Reshaping a nanobody against a GntR family regulator

The starting design was a 123-residue nanobody with no convincing placement on its target, a GntR family transcriptional regulator from a Cloacimonadota bacterium. Nothing was tested at the bench, so every structure and every effect on binding here is a computed prediction.

The target, possibly one domain of the full protein: MKFNDNIPIYLQIKEEIENAIITSSLKEEEAIPSIRTLAQQYRLNPQTVSNAISELLNQGVLFKKRGIGMFVEKGAQTRLTKAKRKKFLEIDLQACIEKSKSLGLTKTELIKTIEANYPVGGE

The starting nanobody: QVQLVESGGGLAQAGGSLRLSCAASGRTSRFSIMAWFRQPPGKEREFVAAGGRGGEFTYYADSVKGRFTISRDNAKNTVYLQMNSLKPEDTAVYYCAAGVLFLTTKARAFKYWGQGTQVTVSS

The predicted pose of the binder on its target:
């Protein structure tokens, strides 16, 4: 896995786990690998992975069963999806719209581009 | 698009060996993990082995640990499964799979799949 040098590595690990939960690649109440196992997969210091896991635990995305391991919290998929959708619509998309206006793109051109990139029946 | 093509399946006797190959082509930068699954007759697809494309880790199902070895050839974008000490229980269709992260051994976590290659082990 290649990391972006401009972002702390533990945040990139956190995002990959969040994306797995959002896409249902990792289901609610399922175990995740241990910190040691994850650190081996990423070739990272275990402390870096521990930082990512600690944030997910603090945010209620994961929970720990003492002596057993770490698990995806019930409701985590819905909460993460809602939060990321909100950020996308309110921040990321708004920035794209403002950029489009500054470039002179019309609403009709934007809608046409959106339609061309959404498959028929893939709503 | 990513295409995975398995080869090397066939008939073996118990105690024998086979080597499976999986060649990846297309947008191979879209995944970092290659894995092998198998589907025994009348059963669900089950995990066999996984490895990082950079060689950073390997992981094996308990039923094959010590007998099977996953390896890779970066120049050919190919992953291998060396199967030694074959047992009749190893009879299955073997599938190559690819994904971004190895967080679970469940097939749903892998986005790209090959067509499968039959391995039959006679007693």
């Amino acid at each position: 896995m290649k990391f972006n040098d401009n972002i702390p590595i533990y945040l990139q690990i956190k995002e990959e786990i969040e994306n797995a939960i959002i896409t249902s690649s990792l289901k609610e109440e399922e175990a995740i690998p241990s910190i040691r196992t994850l650190a081996q997969q990423y070739r990272l210091n275990p402390q870096t992975v521990s930082n990512a896991i600690s944030e997910l635990l603090n945010q209620g995305v994961l929970f720990k069963k003492r002596g057993i391991g770490m698990f995806v919290e019930k409701g985590a998929q819905t909460r993460l999806t809602k939060a990321k959708r909100k950020k996308f619509l309110e921040i990321d998309l708004q920035a794209c719209i403002e950029k489009s206006k500054s470039l002179g793109l019309t609403k009709t051109e934007l809608i046409k581009t959106i339609e061309a990139n959404y498959p028929v029946g893939g709503e | 698009q990513v295409q995975l093509v398995e080869s090397g399946g066939g008939l073996a006797q118990a105690g024998g060996s086979l080597r499976l190959s999986c060649a990846a082509s297309g947008r191979t930068s879209r995944f970092s993990i290659m894995a092998w699954f198998r589907q025994p007759p009348g059963k669900e697809r089950e995990f066999v082995a996984a490895g990082g494309r950079g060689g950073e880790f390997t992981y094996y199902a308990d039923s094959v640990k010590g007998r099977f070895t996953i390896s890779r050839d970066n120049a050919k974008n190919t992953v291998y499964l060396q199967m030694n000490s074959l047992k009749p229980e190893d009879t299955a269709v073997y599938y190559c799979a690819a994904g971004v992260l190895f967080l679970t051994t469940k097939a749903r976590a892998f986005k790209y799949w090959g067509q499968g290659t039959q391995v039959t082990v006679s007693s």

Residues are numbered sequentially along each chain, without an antibody numbering scheme. Every mutant was built by making replacements in the best nanobody so far, the incumbent, and was compared with it.

Mutant 1. Predicted binding after F102T, in CDR3, was weaker. A large aromatic side chain gave way to a small polar one, but neither version settled into a reliable pose, so no contact could explain the loss. The starting design remained the incumbent.

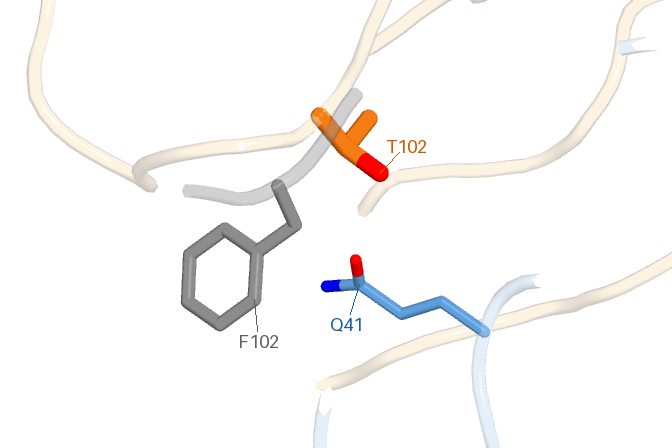
F102T near the target's Q41, with the old side chain in gray, the new one in orange and target residues in blue. In every panel, a dashed line is a polar contact in that particular model; the discussion ignores those that don't recur across predictions.

Mutant 2. With F102L in place, the target was predicted to be engaged about as well as by the incumbent. The backbone of L102 now hydrogen-bonded to the target's Y42, where the phenylalanine version had offered no dependable pose. That bond brought no clear advantage, and leucine was not kept.

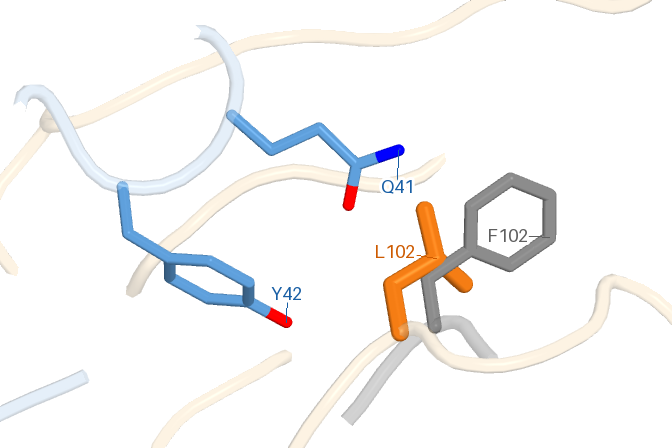
F102L with target residues Q41 and Y42.

Mutant 3. The F57Y+G99V variant showed better predicted binding. The previously unplaced nanobody now had Y57, in CDR2, resting against Q40 and Q41 on a target helix, while V99, in CDR3, made no lasting contact. Tyrosine's hydroxyl may suit those polar glutamines, and valine may have stiffened the loop by replacing a flexible glycine, but their contributions could not be separated. Both were carried forward.

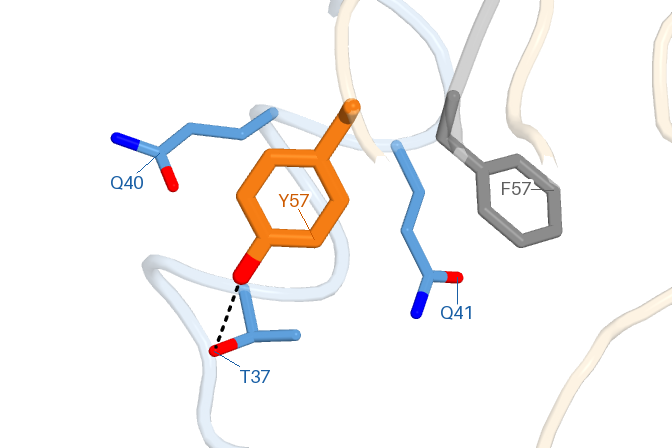
F57Y with target residues T37, Q40 and Q41.

Mutant 4. For binding the target, T28V+F102Y presumably made the nanobody far inferior to the incumbent. T28, in CDR1, had no persistent contact to lose, whereas F102 had leaned on the target's Q41 and bonded to Y42 through its backbone. The mutant had no reliable pose. The added hydroxyl at 102 may have fitted badly, though an indirect effect of V28 was also possible, and neither was kept.

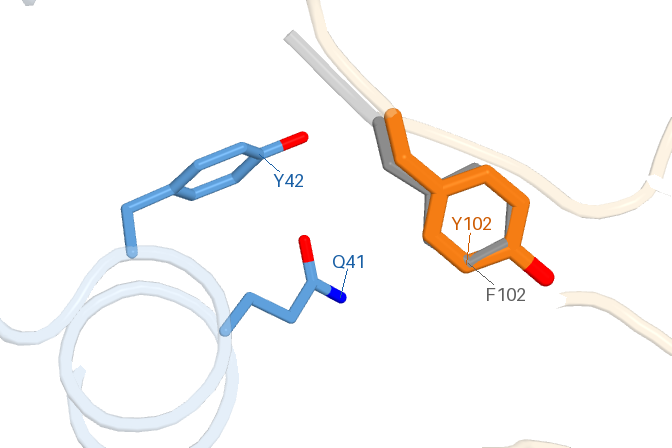
F102Y with target residues Q41 and Y42.

Mutant 5. With L103F in CDR3, modelled binding deteriorated sharply relative to the incumbent. L103 had lain against the target's helical I17, a natural pairing of two aliphatic side chains, and with phenylalanine the nanobody no longer found a clear position. A broad, rigid ring probably suited this hydrophobic spot less well, and leucine stayed.

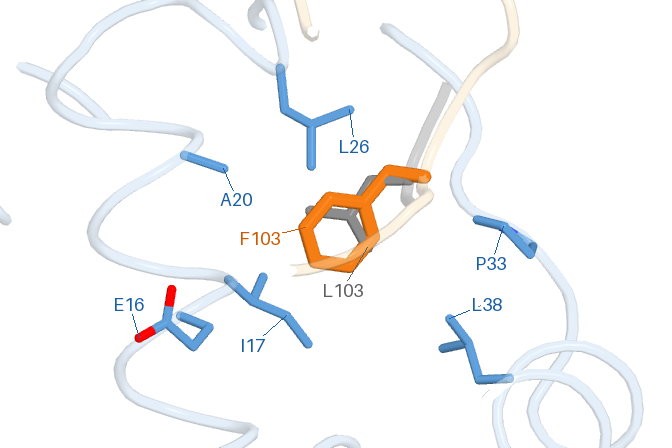
L103F with target residues E16, I17, A20, L26, P33 and L38.

Mutant 6. Following L101M+L103Y, the nanobody was expected to bind much more weakly. L101 had touched the target's E16 and Y42, and L103 its I17, but no trustworthy pose survived the loss of both CDR3 leucines. Another ring at 103 was a plausible cause, although methionine could have contributed. The pair was dropped.

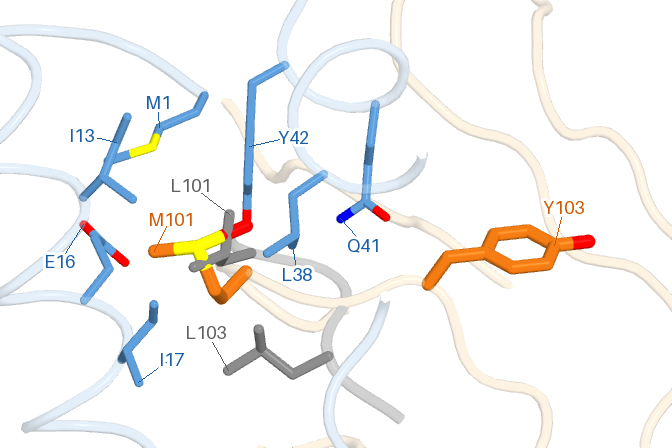
L101M+L103Y with target residues M1, I13, E16, I17, L38, Q41 and Y42.

Mutant 7. Computed binding after F102M was stronger. F102 had packed against the target's Q41 with a backbone hydrogen bond to Y42, whereas M102 directed its backbone bond to Q41. The nanobody's I33 likewise switched from Y42 to Q41, and its L101 gained contact with the target's L38. Slender, flexible methionine may have let the loop settle more comfortably against this helix. This mutant became the incumbent.

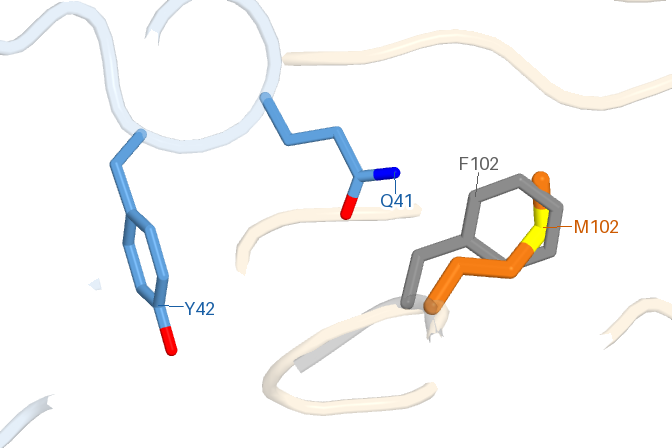
F102M with target residues Q41 and Y42.

Mutant 8. With L101Y+A109Y in place, the target was engaged far worse than by the incumbent, according to the prediction. Within CDR3, L101 had nestled against the target's L38 and Y42, and A109 against S25 in a target loop. The two tyrosines left the pose undefined. Either large ring might have crowded its site, and both were discarded.

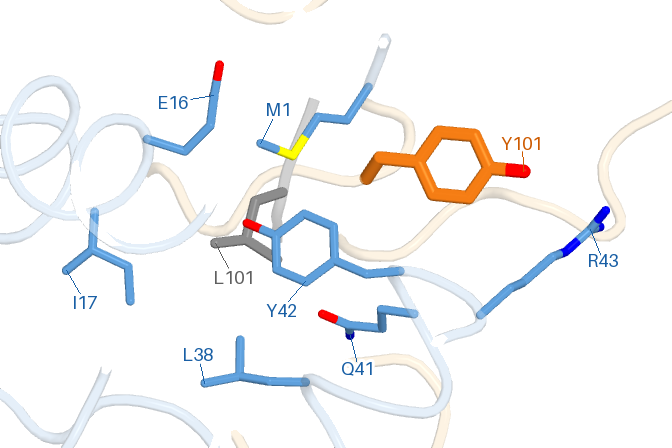
L101Y with target residues M1, E16, I17, L38, Q41, Y42 and R43.

Mutant 9. The V100A+L101V variant showed better modelled binding. Position 100 went from touching the target's M1 and E16 to M1 alone, while position 101 kept Y42 and exchanged L38 for Q41. In CDR1, S32 gained a hydrogen bond to the backbone of the target's M1. Trimming two adjacent CDR3 side chains may have allowed a closer approach, though neither could be credited individually. Both joined the incumbent.

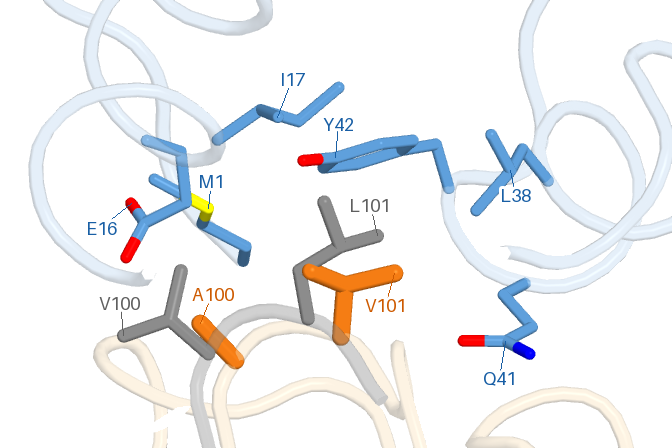
V100A+L101V with target residues M1, E16, I17, L38, Q41 and Y42.

Mutant 10. In terms of binding, T104N presumably made the nanobody superior to the incumbent. T104, in CDR3, had only grazed the target's loop residues S25, L26 and E30, but N104 hydrogen-bonded to E30. Asparagine's amide extends farther than threonine's hydroxyl and probably reached the carboxylate more easily. The nanobody's R108 also gained a backbone bond to S25, as A109 lost its packing there. Asparagine was retained.

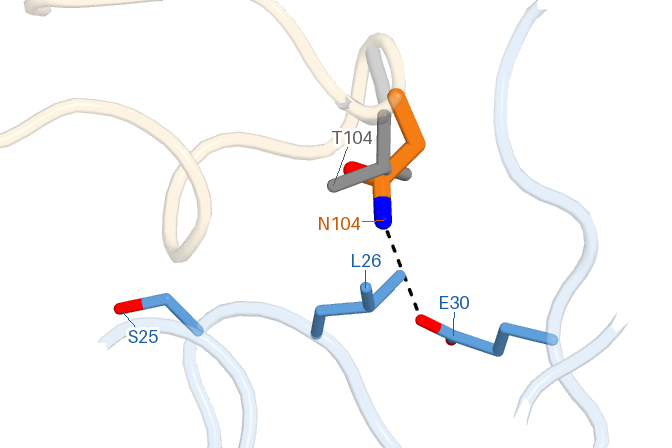
T104N with target residues S25, L26 and E30.

Mutant 11. For Y57N+M102L, predicted binding fell far below that of the incumbent. Y57 had spread across the target's T37, Q40 and Q41, while N57 reached only Q41. L102 preserved the backbone bond to Q41, but the nanobody's S32 lost its bond to the target's M1. Losing the ring's broad coverage seemed the likelier cause, particularly as leucine at 102 had been neutral earlier, though that was against phenylalanine in a different design. Neither replacement was adopted.

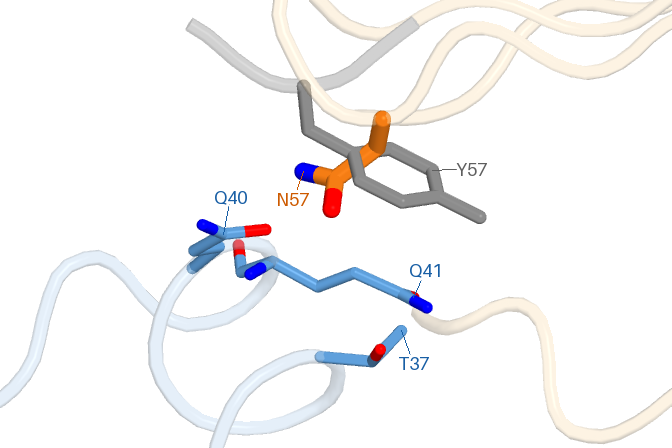
Y57N with target residues T37, Q40 and Q41.

Mutant 12. Following V101I, the nanobody bound the target more weakly in the prediction. One extra carbon moved this side chain from the target's Q41 and Y42 to L38 and Y42. In CDR1, F31 gained a backbone-to-backbone bond with the target's M1 and S32 packed against it, but in CDR2, E56 lost its salt bridge to the target's R43. The added bulk may have shifted the nanobody at a net cost, and valine stayed.

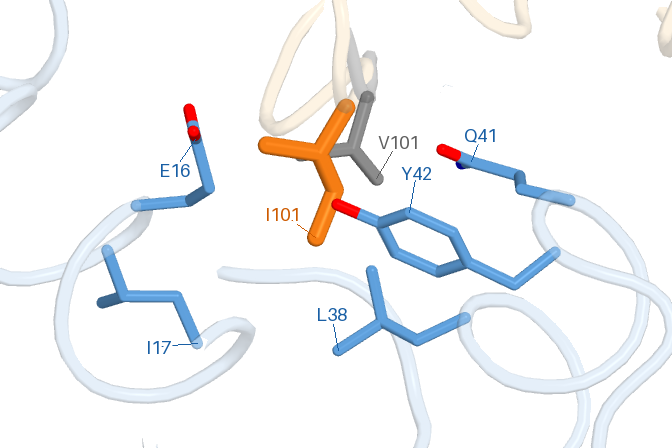
V101I with target residues E16, I17, L38, Q41 and Y42.

Mutant 13. Expected binding after L103Y was weaker. Leucine had contacted the target's I17 and L26, and tyrosine added A20, P33 and L38. However, the nanobody's A100 lost touch with the target's M1, and its R108 lost the backbone bond to S25. The ring apparently made room for itself at the expense of other contacts, consistent with the earlier aromatic replacements here. Leucine was kept.

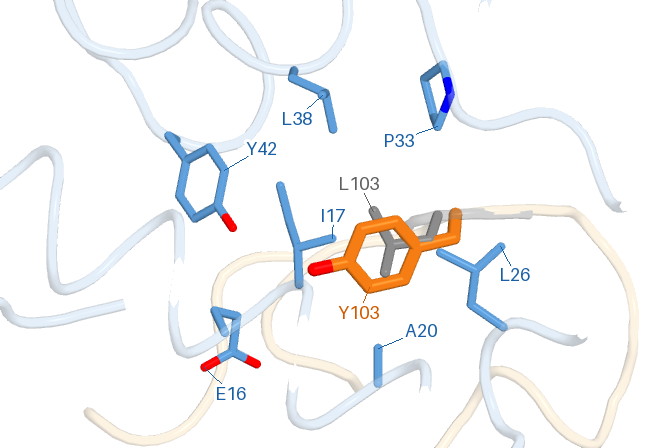
L103Y with target residues E16, I17, A20, L26, P33, L38 and Y42.

Mutant 14. With A100Y in place, modelled engagement of the target was far worse than with the incumbent. Alanine by now sat against the target's M1 and E16, and tyrosine also reached F3 and Y42. Yet CDR1 lost its hydrogen bonds from S29 to the backbone of the target's K2 and from S32 to that of M1. The ring probably pried the target's N-terminus away from CDR1, and it was rejected.

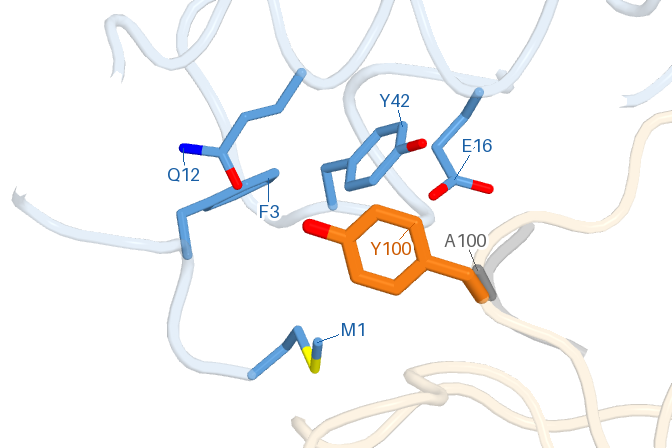
A100Y with target residues M1, F3, Q12, E16 and Y42.

Mutant 15. The S32T+A109N variant showed poorer computed binding. S32 had bonded to the backbone of the target's M1, whereas T32 merely brushed Q41 and Y42. Position 109 only skimmed S25 before and after. The nanobody also lost its A100 contact with M1, its V101 contact with Q41 and its R108 backbone bond to S25. Threonine's extra methyl may have misdirected the hydroxyl, though N109 could not be excluded. The incumbent stood.

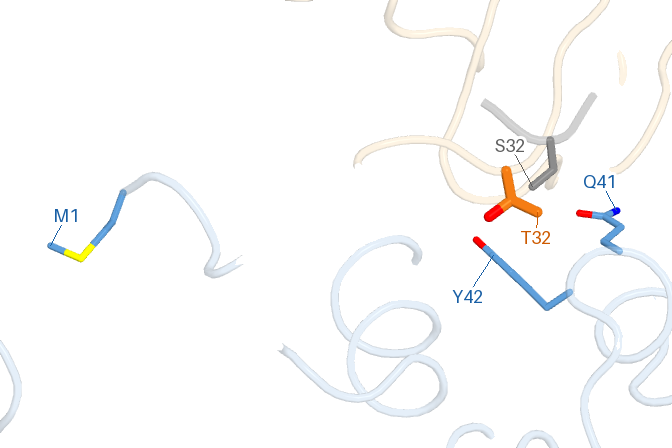
S32T with target residues M1, Q41 and Y42.

Mutant 16. For binding the target, E56L presumably left the nanobody inferior to the incumbent. E56, in CDR2, had formed a salt bridge with the target's loop residue R43. Uncharged leucine found no stable partner, and the nanobody's A100 also slipped off the target's M1. Losing the charge pair was the simplest explanation, and glutamate stayed.

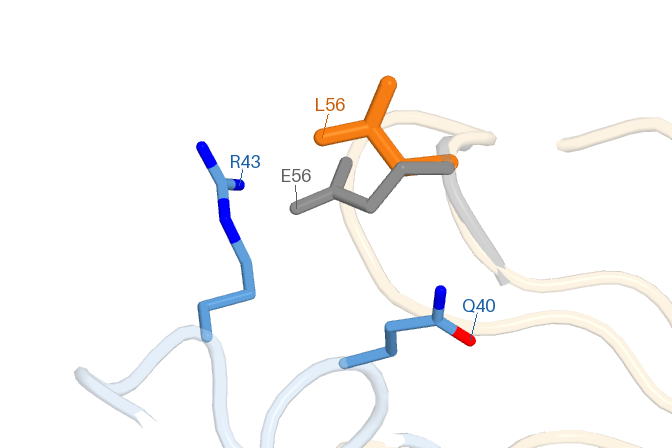
E56L with target residues Q40 and R43.

The best design overall was mutant 10, which carried F57Y, G99V, V100A, L101V, F102M and T104N. Its predicted binding was far better than that of the starting design, although confidence in the modelled interface was only moderate.

Its sequence: QVQLVESGGGLAQAGGSLRLSCAASGRTSRFSIMAWFRQPPGKEREFVAAGGRGGEYTYYADSVKGRFTISRDNAKNTVYLQMNSLKPEDTAVYYCAAVAVMLNTKARAFKYWGQGTQVTVSS

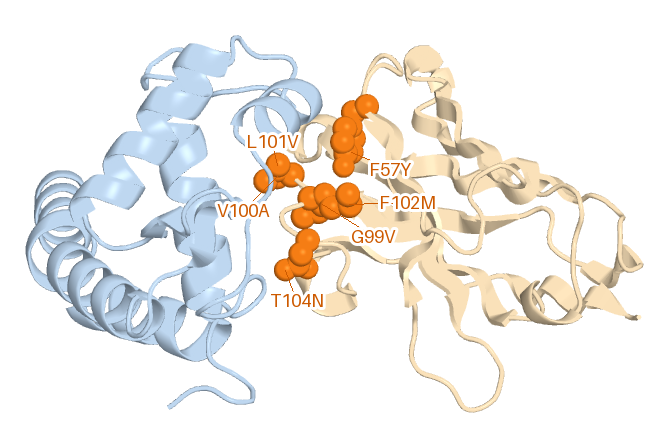
The whole final complex, with the target in pale blue, the nanobody in pale orange and the side chains that differ from the start as orange spheres.

Against this target, the predictions favored a compact, hydrophobic CDR3 core: small alanine at 100 against M1 and E16, valine at 101 against Q41 and Y42, flexible methionine at 102 with its backbone bonded to Q41, and leucine at 103 against I17 and L26. The place for a ring was 57, where tyrosine covered the target's T37, Q40 and Q41, with the nanobody's I33 also supporting Q41.

Around that core, they favored polar partners for the target's loops. The nanobody's S29 and S32 held the backbone of K2 and M1, its acidic E56 paired with R43, and its N104 amide bonded to E30. R108, never varied, bonded to S25 and formed a salt bridge with E30, despite lying against the like-charged K27.

The predictions argued against aromatic rings at 100 and 103, extra bulk at 101 and losing the charge at 56. Shrinking Y57 and branching S32 also looked unwise, though each was tried only in a pair. A larger side chain could touch more of the target and still lower predicted binding, apparently by disturbing the surrounding hydrogen bonds.